# Redesigning a helical minibinder for sirohydrochlorin cobaltochelatase

A phenylalanine in a surface loop marks the binding site examined here, on sirohydrochlorin cobaltochelatase from Euryarchaeota. Its ring shares the site with a histidine, a proline and two lysines, so a binder meets both nonpolar surface and positive charge. All structures and outcomes below come from computation, not measurement.

Target sequence: MEALVLVGHGSKLPYSKQTVTEVADKIRAKGQFEVVEVGMMEFNHPTIPEAIQKVIDMGYKKIVVTPVFLAPGNHTERDIPTILGLLDEECHDENCDCHNHGHAHSHEHGHDHAHGHAHSHGDPMDIPEDVEIIYRKPMGADDRVIDIVLDRAKGL

Starting binder, 82 residues: GSEEIREKLRELLEWMRENEEVDDKEKLYKFYDIVADAWSQATEEQRKALLSIIEKVDEAPEEEQYEVLEELISEALEQGLL

The predicted pose of the binder on its target:
């Protein structure tokens, strides 16, 4: 069975964590995953590494990571992949033959750069080699999202 | 309900004062987390006070934000606003 880790943005305000937690509770009630945890990008706990480490410690070897975001952005395309060790742009190594289509699996851990921003998502976490991370896309303009937006516009 | 957030904030205040070596950013994050976790059980007056604290902390220079937070939580607890 797979473990699910939902990723929320986080906020100084309470609403981000409240909403992702409610989503997690509803997903648990569907019974499709044995464990559902939440990891927060900023401002809140658990952080993404804490949430993933928790499910690793429970013995799960296959972890689905799903951002609860509407649109792609720096968080989904850079920050979360960096934490998960999935980016390989600077470390296009010459020796790693785990490449999916002939290029090596990324091991880069030197591209997290200083900036004056408040954030804590720069360094890759240590993930055991026998643990598979399956990173999924944000919601996007899915037809179901459109239905939700129309409902809210109608006061439903 | 409303007593739970007061207890958590008293514990946070004590913890922050006892743990000078912990990064100020982590102390701020624990406060934001407590607010999020207790929000549904907070009274309207508590919510208003907490939002005011968040706003005032956010307005302060980064290096002062922990000190501002600690003072505001302490004052709010003493005055019964939380």
């Amino acid at each position: 069975m797979e473990a699910l880790v939902l990723v929320g943005h986080g906020s100084k305000l309470p609403y981000s964590k409240q909403t992702v937690t409610e989503v997690a509770d509803k997903i648990r009630a569907k019974g499709q995953f044995e464990v559902v945890e939440v990891g927060m990008m900023e401002f809140n706990h658990p952080t993404i590494p804490e949430a993933i480490q928790k499910v690793i410690d429970m013995g799960y070897k296959k972890i689905v990571v799903t951002p609860v975001f509407l649109a792609p952005g720096n968080h989904t395309e850079r920050d979360i992949p960096t934490i998960l060790g999935l980016l390989d742009e600077e470390c296009h190594d010459e020796n790693c033959d785990c490449h999916n289509h002939g290029h090596a699996h990324s091991h880069e851990h030197g591209h997290d750069h200083a900036h004056g921003h408040a954030h804590s998502h720069g360094d890759p976490m240590d993930i055991p080699e026998d643990v598979e991370i399956i990173y999924r896309k944000p919601m996007g303009a899915d037809d179901r999202v459109i239905d939700i937006v129309l409902d809210r516009a109608k006061g439903l | 309900g409303s007593e739970e957030i007061r207890e958590k904030l008293r514990e946070l205040l004590e913890w922050m004062r006892e743990n000078e070596e912990v990064d100020d950013k982590e102390k701020l994050y624990k406060f934001y987390d407590i607010v999020a976790d207790a929000w549904s059980q907070a009274t309207e007056e508590q919510r208003k006070a907490l939002l005011s604290i968040i706003e005032k902390v956010d307005e302060a220079p980064e290096e002062e934000q922990y000190e501002v937070l600690e003072e505001l939580i302490s004052e709010a607890l003493e005055q019964g606003l939380l």

In the starting model, the binder's second helix ran along target Phe43, Asn44 and His45 and the helical residues Pro14, Tyr15, Lys17 and Gln18. Its third helix reached target Lys12 and Leu13. Each variant was made from, and compared with, the best design so far, called the baseline. All swaps are in the binder.

## Asp37Ser

Asp37, in the second helix, formed a salt bridge with target Lys17. With serine in its place, the variant came out behind in the prediction and was set aside. Ser37 only grazed the lysine, probably because a short, neutral side chain cannot replace a charge pair. A new hydrogen bond from binder Tyr29 to the backbone of target Phe43 did not compensate.

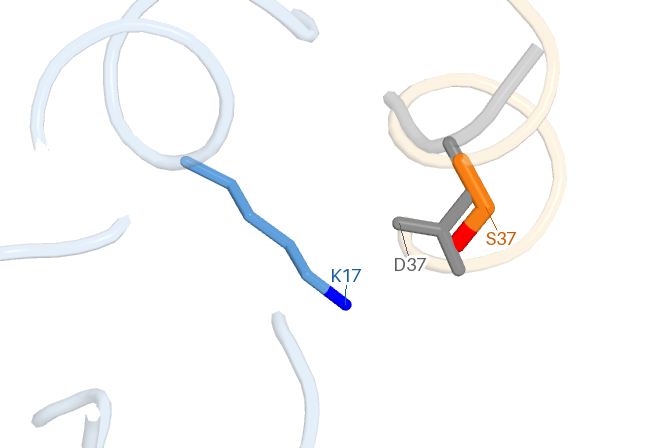
Asp37Ser beside target Lys17, with the old side chain gray, the new one orange and target residues blue. Throughout, dashed lines are the polar contacts of just the one model drawn; the text counts only contacts that most of the models share.

## Asp33Glu

One turn earlier, Asp33 also paired with target Lys17, while touching Asn44 and His45 and hydrogen-bonding to the His45 backbone. Lengthening it to glutamate was predicted to be strongly deleterious, and aspartate stayed. The binder could no longer be placed reliably on the target. Since the charge was unchanged, the extra methylene was the likely problem so close to the target loop.

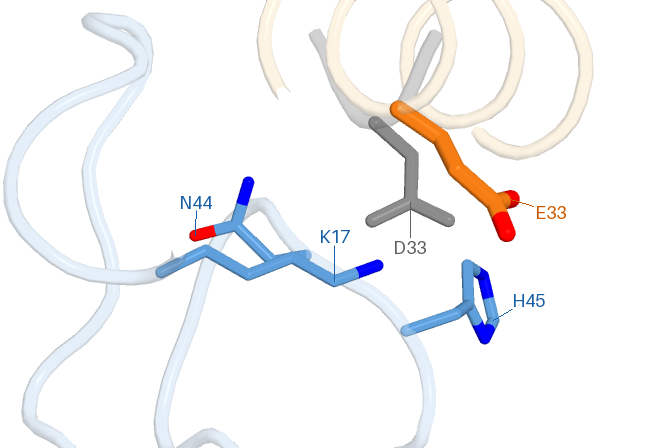
Asp33Glu with target Lys17, Asn44 and His45.

## Val35Ser and Asp37Gln

This variant changed Val35, which rested against target Pro14, together with Asp37, the partner of Lys17. It fell behind the baseline in the prediction and was dropped. Both new side chains made only marginal contact, and binder Trp39 lost its contact with target Gln18. Serine offers a proline ring little nonpolar surface and glutamine carries no charge, so either swap could have contributed.

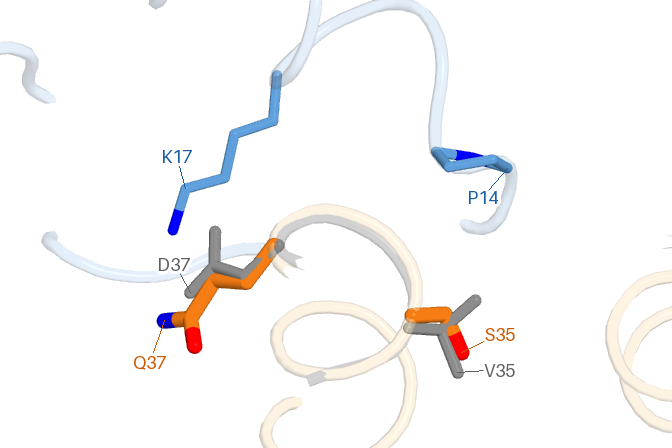
Val35Ser and Asp37Gln near target Pro14 and Lys17.

## Trp39Gln and Asp58Val

Trp39 spread its indole over target Pro14, Tyr15 and Gln18, while Asp58, in the third helix, made a salt bridge with Lys12. Replacing both put the variant far behind in the prediction, so neither swap was kept. No dependable arrangement of the complex emerged. A broad aromatic surface and a charge pair had been removed together, and their costs could not be separated.

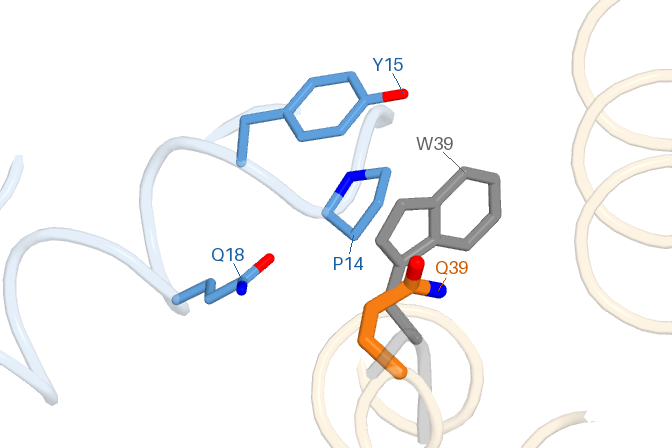
Trp39Gln with target Pro14, Tyr15 and Gln18.

## Tyr32Ala

Tyr32, in the second helix, lay against both target Lys12 and Phe43. The prediction rated its truncation to alanine as severely deleterious, and the tyrosine was retained. The binder's position became uncertain. A tyrosine ring can meet both a phenyl ring and the hydrocarbon stem of a lysine, and it probably bridged these two target loops in a way that a methyl group could not.

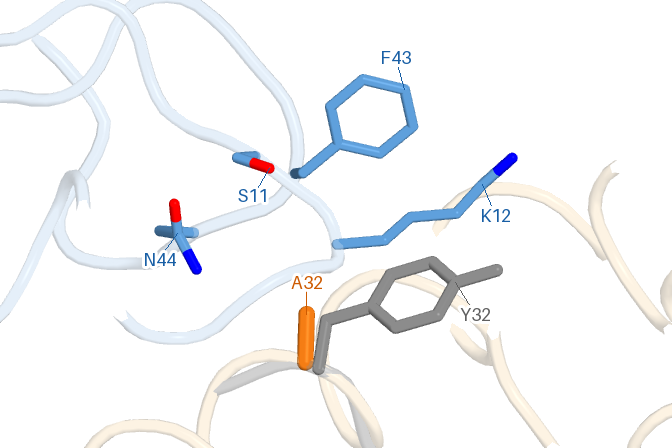
Tyr32Ala among target Ser11, Lys12, Phe43 and Asn44.

## Asp33Tyr and Ile54Glu

Here tyrosine replaced Asp33, beside target Lys17, Asn44 and His45, and glutamate replaced Ile54, a third-helix residue touching Lys12 and Leu13. The pair came out far behind in the prediction and was discarded. The model gave no trustworthy binding mode. Tyrosine may have crowded a position that had already rejected glutamate, or a charge at 54 may have suited the target leucine poorly.

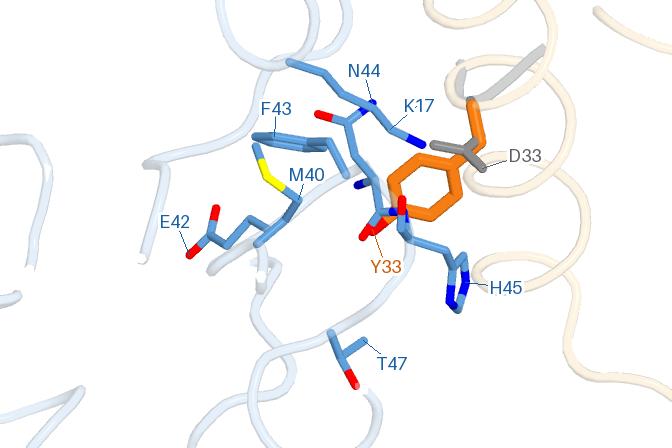
Asp33Tyr, laid onto the earlier design's pose, near target Lys17, Phe43, Asn44 and His45.

## Tyr32Gln and Ala36Ser

These swaps altered Tyr32, the contact for target Lys12 and Phe43, and Ala36, which sat against Pro14 and Lys17 one turn along the helix. Together they were predicted to be highly deleterious, leaving the baseline unchanged. Docking was unreliable. Losing the ring could have been enough, so the variant said little about serine at 36.

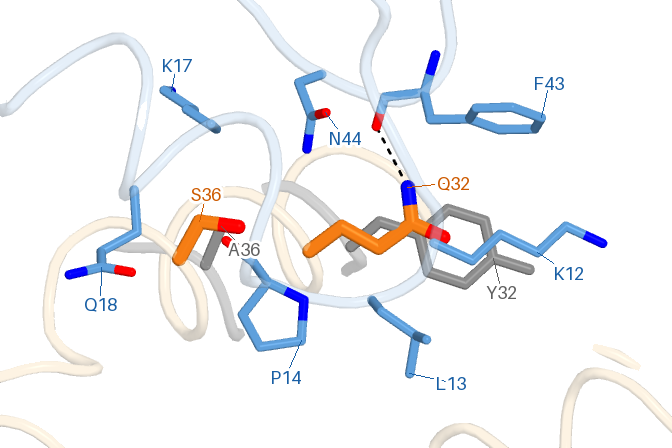
Tyr32Gln and Ala36Ser with target residues including Lys12, Pro14, Lys17 and Phe43.

## Ala36Arg and Asp37Glu

Ala36, against target Pro14 and Lys17, became arginine, and Asp37, paired with that same lysine, became glutamate. The prediction placed this variant well behind, and it was abandoned. No convincing complex was modelled. Arginine plausibly brought too much bulk, and a like charge, next to Lys17, although a cost from the longer acid could not be excluded.

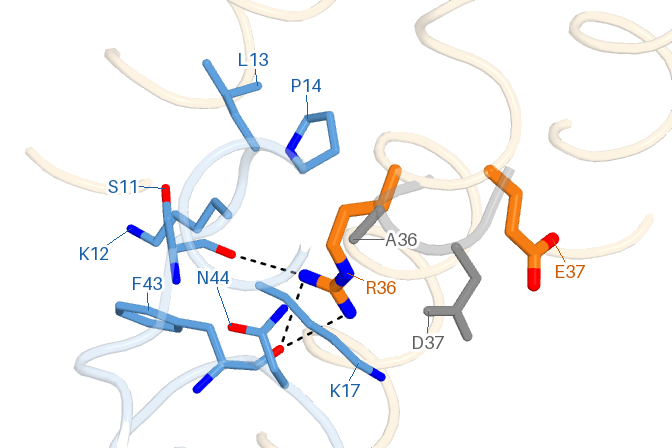
Ala36Arg and Asp37Glu facing target residues including Pro14, Lys17 and Asn44.

## Ala36Ile

Ala36 was next changed alone, exchanging the methyl group that touched target Pro14 and Lys17 for a larger, branched hydrocarbon. This swap was predicted to be strongly deleterious and was not adopted. The binder had no well-defined placement. Because isoleucine is also nonpolar, size or shape was the likely cause: alanine probably let the helix lie close to the target.

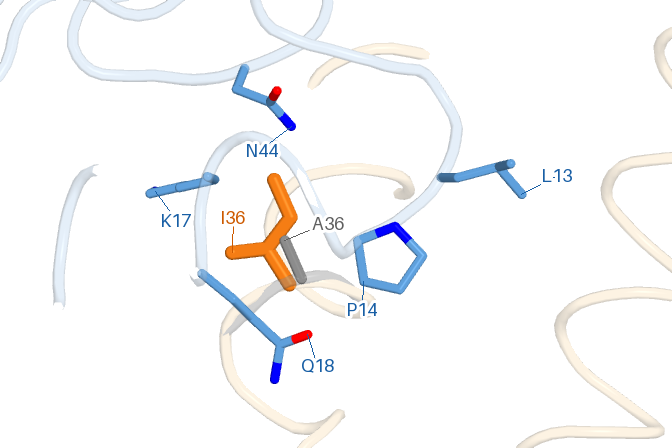
Ala36Ile, laid onto the earlier design's pose, near target Leu13, Pro14, Lys17, Gln18 and Asn44.

## Tyr29Asn

Tyr29, early in the second helix, leaned on target Phe43. With asparagine there, the variant came out ahead in the prediction and became the baseline. Asn29 still touched Phe43, while binder Ile54 lost its contact with target Lys12. These contacts did not explain the gain, but they showed that position 29 could meet Phe43 without a ring.

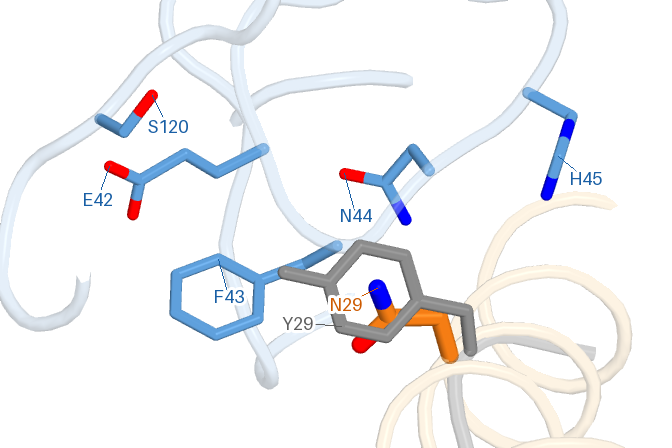
Tyr29Asn near target Glu42, Phe43, Asn44 and His45.

## Glu20Pro

On the baseline now carrying Asn29, proline replaced Glu20, a loop residue with no lasting target contact. The swap was predicted to be neutral and was not carried forward. Pro20 also stayed clear of the target, and the loop presumably accommodated its restricted backbone without disturbing the binding helices.

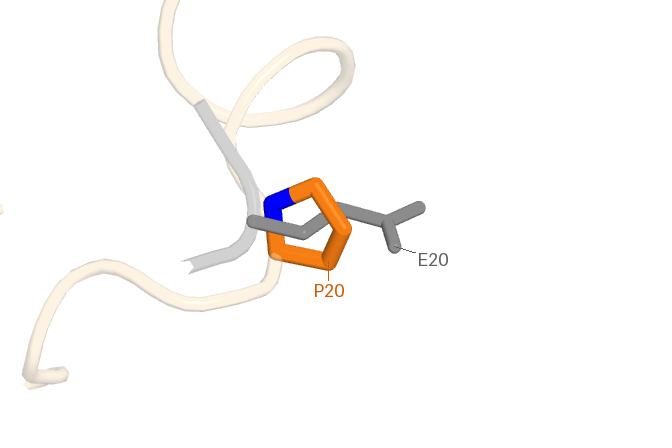
Glu20Pro, with no target residue close enough to be drawn.

## Tyr32Gln

Glutamine was tried again in place of Tyr32, the ring touching target Lys12 and Phe43, this time alone. The variant trailed far behind in the prediction and was rejected. Its binding mode was unresolved. Glutamine at 32 was therefore damaging without Ser36, probably because a flexible amide could not supply the ring's broad face.

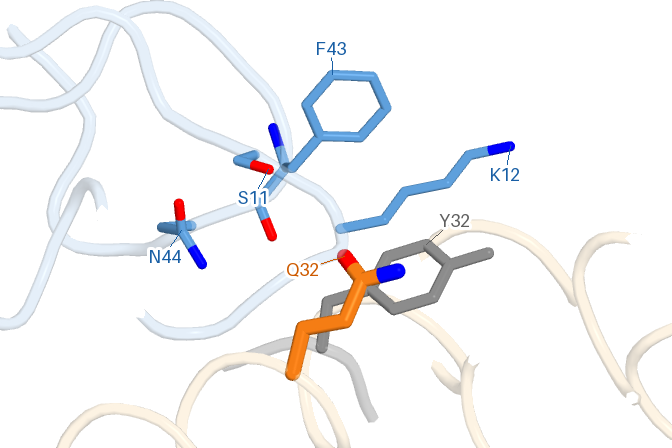
Tyr32Gln among target Ser11, Lys12, Phe43 and Asn44.

## Ala36His and Trp39Asp

Both of these positions touched target Pro14, with Ala36 also meeting Lys17 and Trp39 covering Tyr15 and Gln18. The combination was predicted to be severely deleterious, and the baseline stood. The model could not settle on a complex. Histidine may have crowded position 36, while aspartate put a small charged group where the indole had been; either could account for the result.

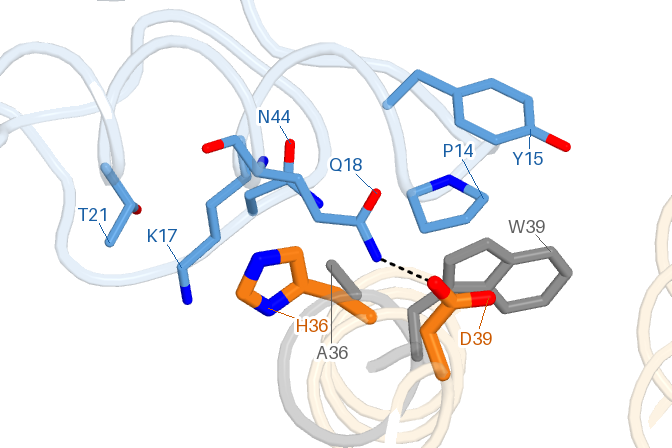
Ala36His and Trp39Asp with target residues including Pro14, Tyr15, Lys17 and Gln18.

## Asn29Phe and Ser40Thr

Asn29, beside target Phe43, became phenylalanine, and Ser40, a second-helix residue that only brushed Gln18, became threonine. This variant came out behind in the prediction and was not kept. Phe29 reached His45 as well as Phe43, Thr40 remained peripheral, and binder Trp39 lost contact with Gln18. The result agreed with the earlier preference for asparagine over a ring at 29, but threonine could equally have disturbed the neighboring tryptophan.

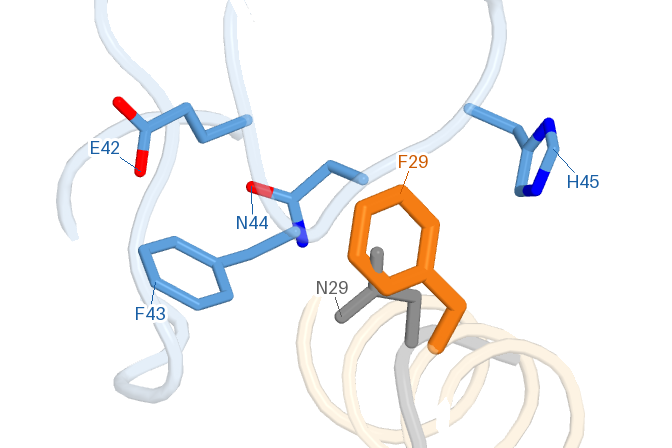
Asn29Phe near target Glu42, Phe43, Asn44 and His45.

## Tyr32Leu

Leucine offered a sizable nonpolar side chain in place of Tyr32, against target Lys12 and Phe43. In the prediction it proved strongly deleterious, so tyrosine remained. Again the binder lacked a credible placement. Taken with alanine and glutamine, this suggested that hydrophobicity was insufficient and that the flat shape, reach or hydroxyl of tyrosine mattered.

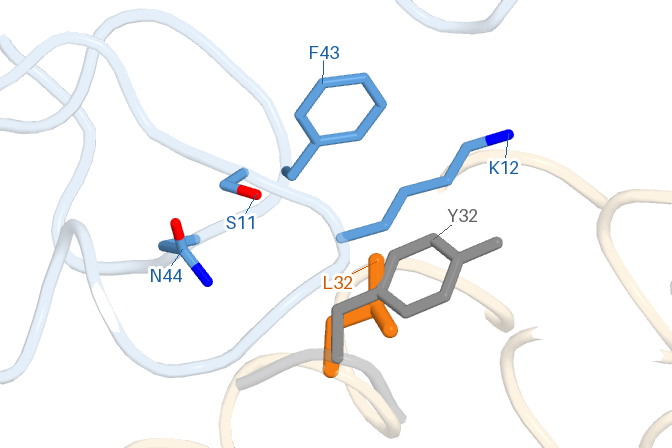
Tyr32Leu among target Ser11, Lys12, Phe43 and Asn44.

## Asp37Asn and Ile54Tyr

Asp37, paired with target Lys17, became its neutral amide, and Ile54, which in this baseline touched Leu13, became tyrosine. The variant finished far behind in the prediction and was discarded. Its orientation on the target was uncertain. Earlier neutral replacements at 37 had cost less, which hinted that bulk at 54 added to the damage, though neither swap was tested alone.

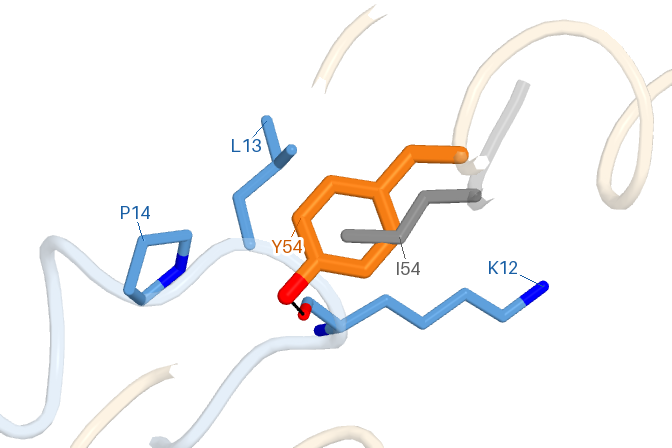
Ile54Tyr near target Lys12, Leu13 and Pro14.

## Lys30Tyr and Asp33Ser

Lys30, in the second helix, had no persistent target contact. It was changed along with Asp33, which engaged target Lys17, Asn44 and His45. The pair was predicted to be strongly beneficial, and both swaps joined Asn29 in the baseline. Tyr30 lay against His45, while Ser33 kept the hydrogen bond to the His45 backbone but gave up the salt bridge and the other close contacts. Binder Asp37 still paired with Lys17. The new ring contact, the smaller side chain at 33, or both may have produced the gain.

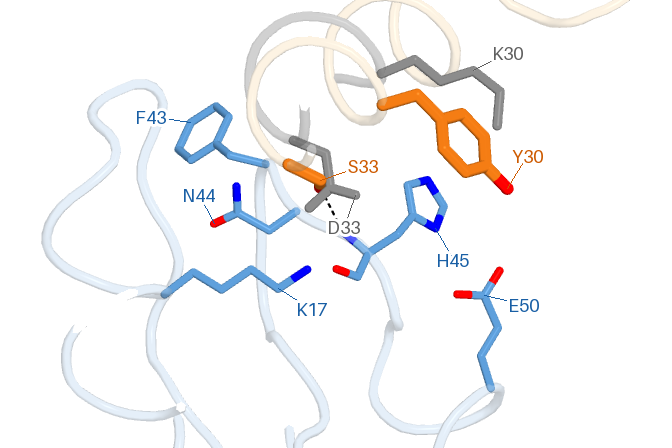
Lys30Tyr and Asp33Ser with target Lys17, Phe43, Asn44, His45 and Glu50.

## Tyr32Arg and Trp39Leu

This variant replaced two aromatic residues, Tyr32 against target Lys12 and Phe43, and Trp39 across Pro14, Tyr15 and Gln18. It came out far behind the new baseline in the prediction and was dropped. No reliable complex remained. Arginine would bring positive charge near Lys12 and leucine would cover less surface than tryptophan, but the blame could not be divided.

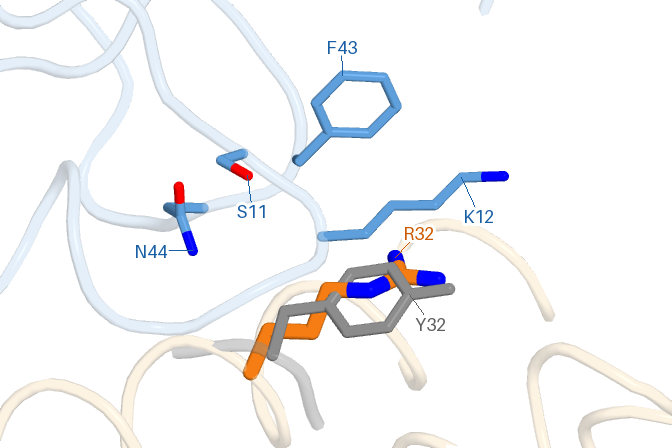
Tyr32Arg among target Ser11, Lys12, Phe43 and Asn44.

## What this target wants from a binder

The best design carried Tyr29Asn, Lys30Tyr and Asp33Ser. It came out far ahead of the start in the prediction, with a confidently modelled interface.

Final binder: GSEEIREKLRELLEWMRENEEVDDKEKLNYFYSIVADAWSQATEEQRKALLSIIEKVDEAPEEEQYEVLEELISEALEQGLL

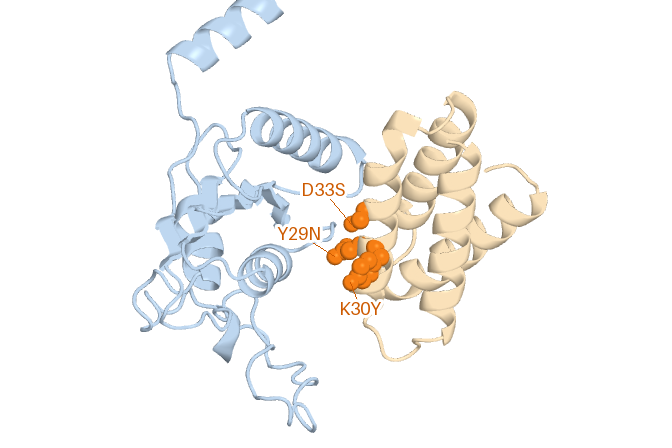
The final complex, with the target pale blue, the binder pale orange and side chains that differ from the start shown as orange spheres.

The predictions favor a helix that presents aromatic rings around a small central residue. The firmest evidence is for binder Tyr32 against target Lys12 and Phe43, and for Ala36 against Pro14 and Lys17, since single swaps at either position were predicted to be very costly. Trp39 covers target Pro14, Tyr15 and Gln18, and nonpolar Val35 and Ile54 touch Pro14 and Lys12, respectively, in the final model. These three appear worth keeping, although they were changed only in pairs.

For the target's lysines, the predictions favor an acid at binder position 37 opposite Lys17 and, less certainly, Asp58 opposite Lys12. Along the target loop from Phe43 to His45, they favor asparagine at 29 and the combination of Tyr30 with Ser33, a short side chain that hydrogen-bonds to the backbone.

The changes to avoid, on this computed evidence, are removing the ring at 32, enlarging 36, lengthening 33 and neutralizing 37.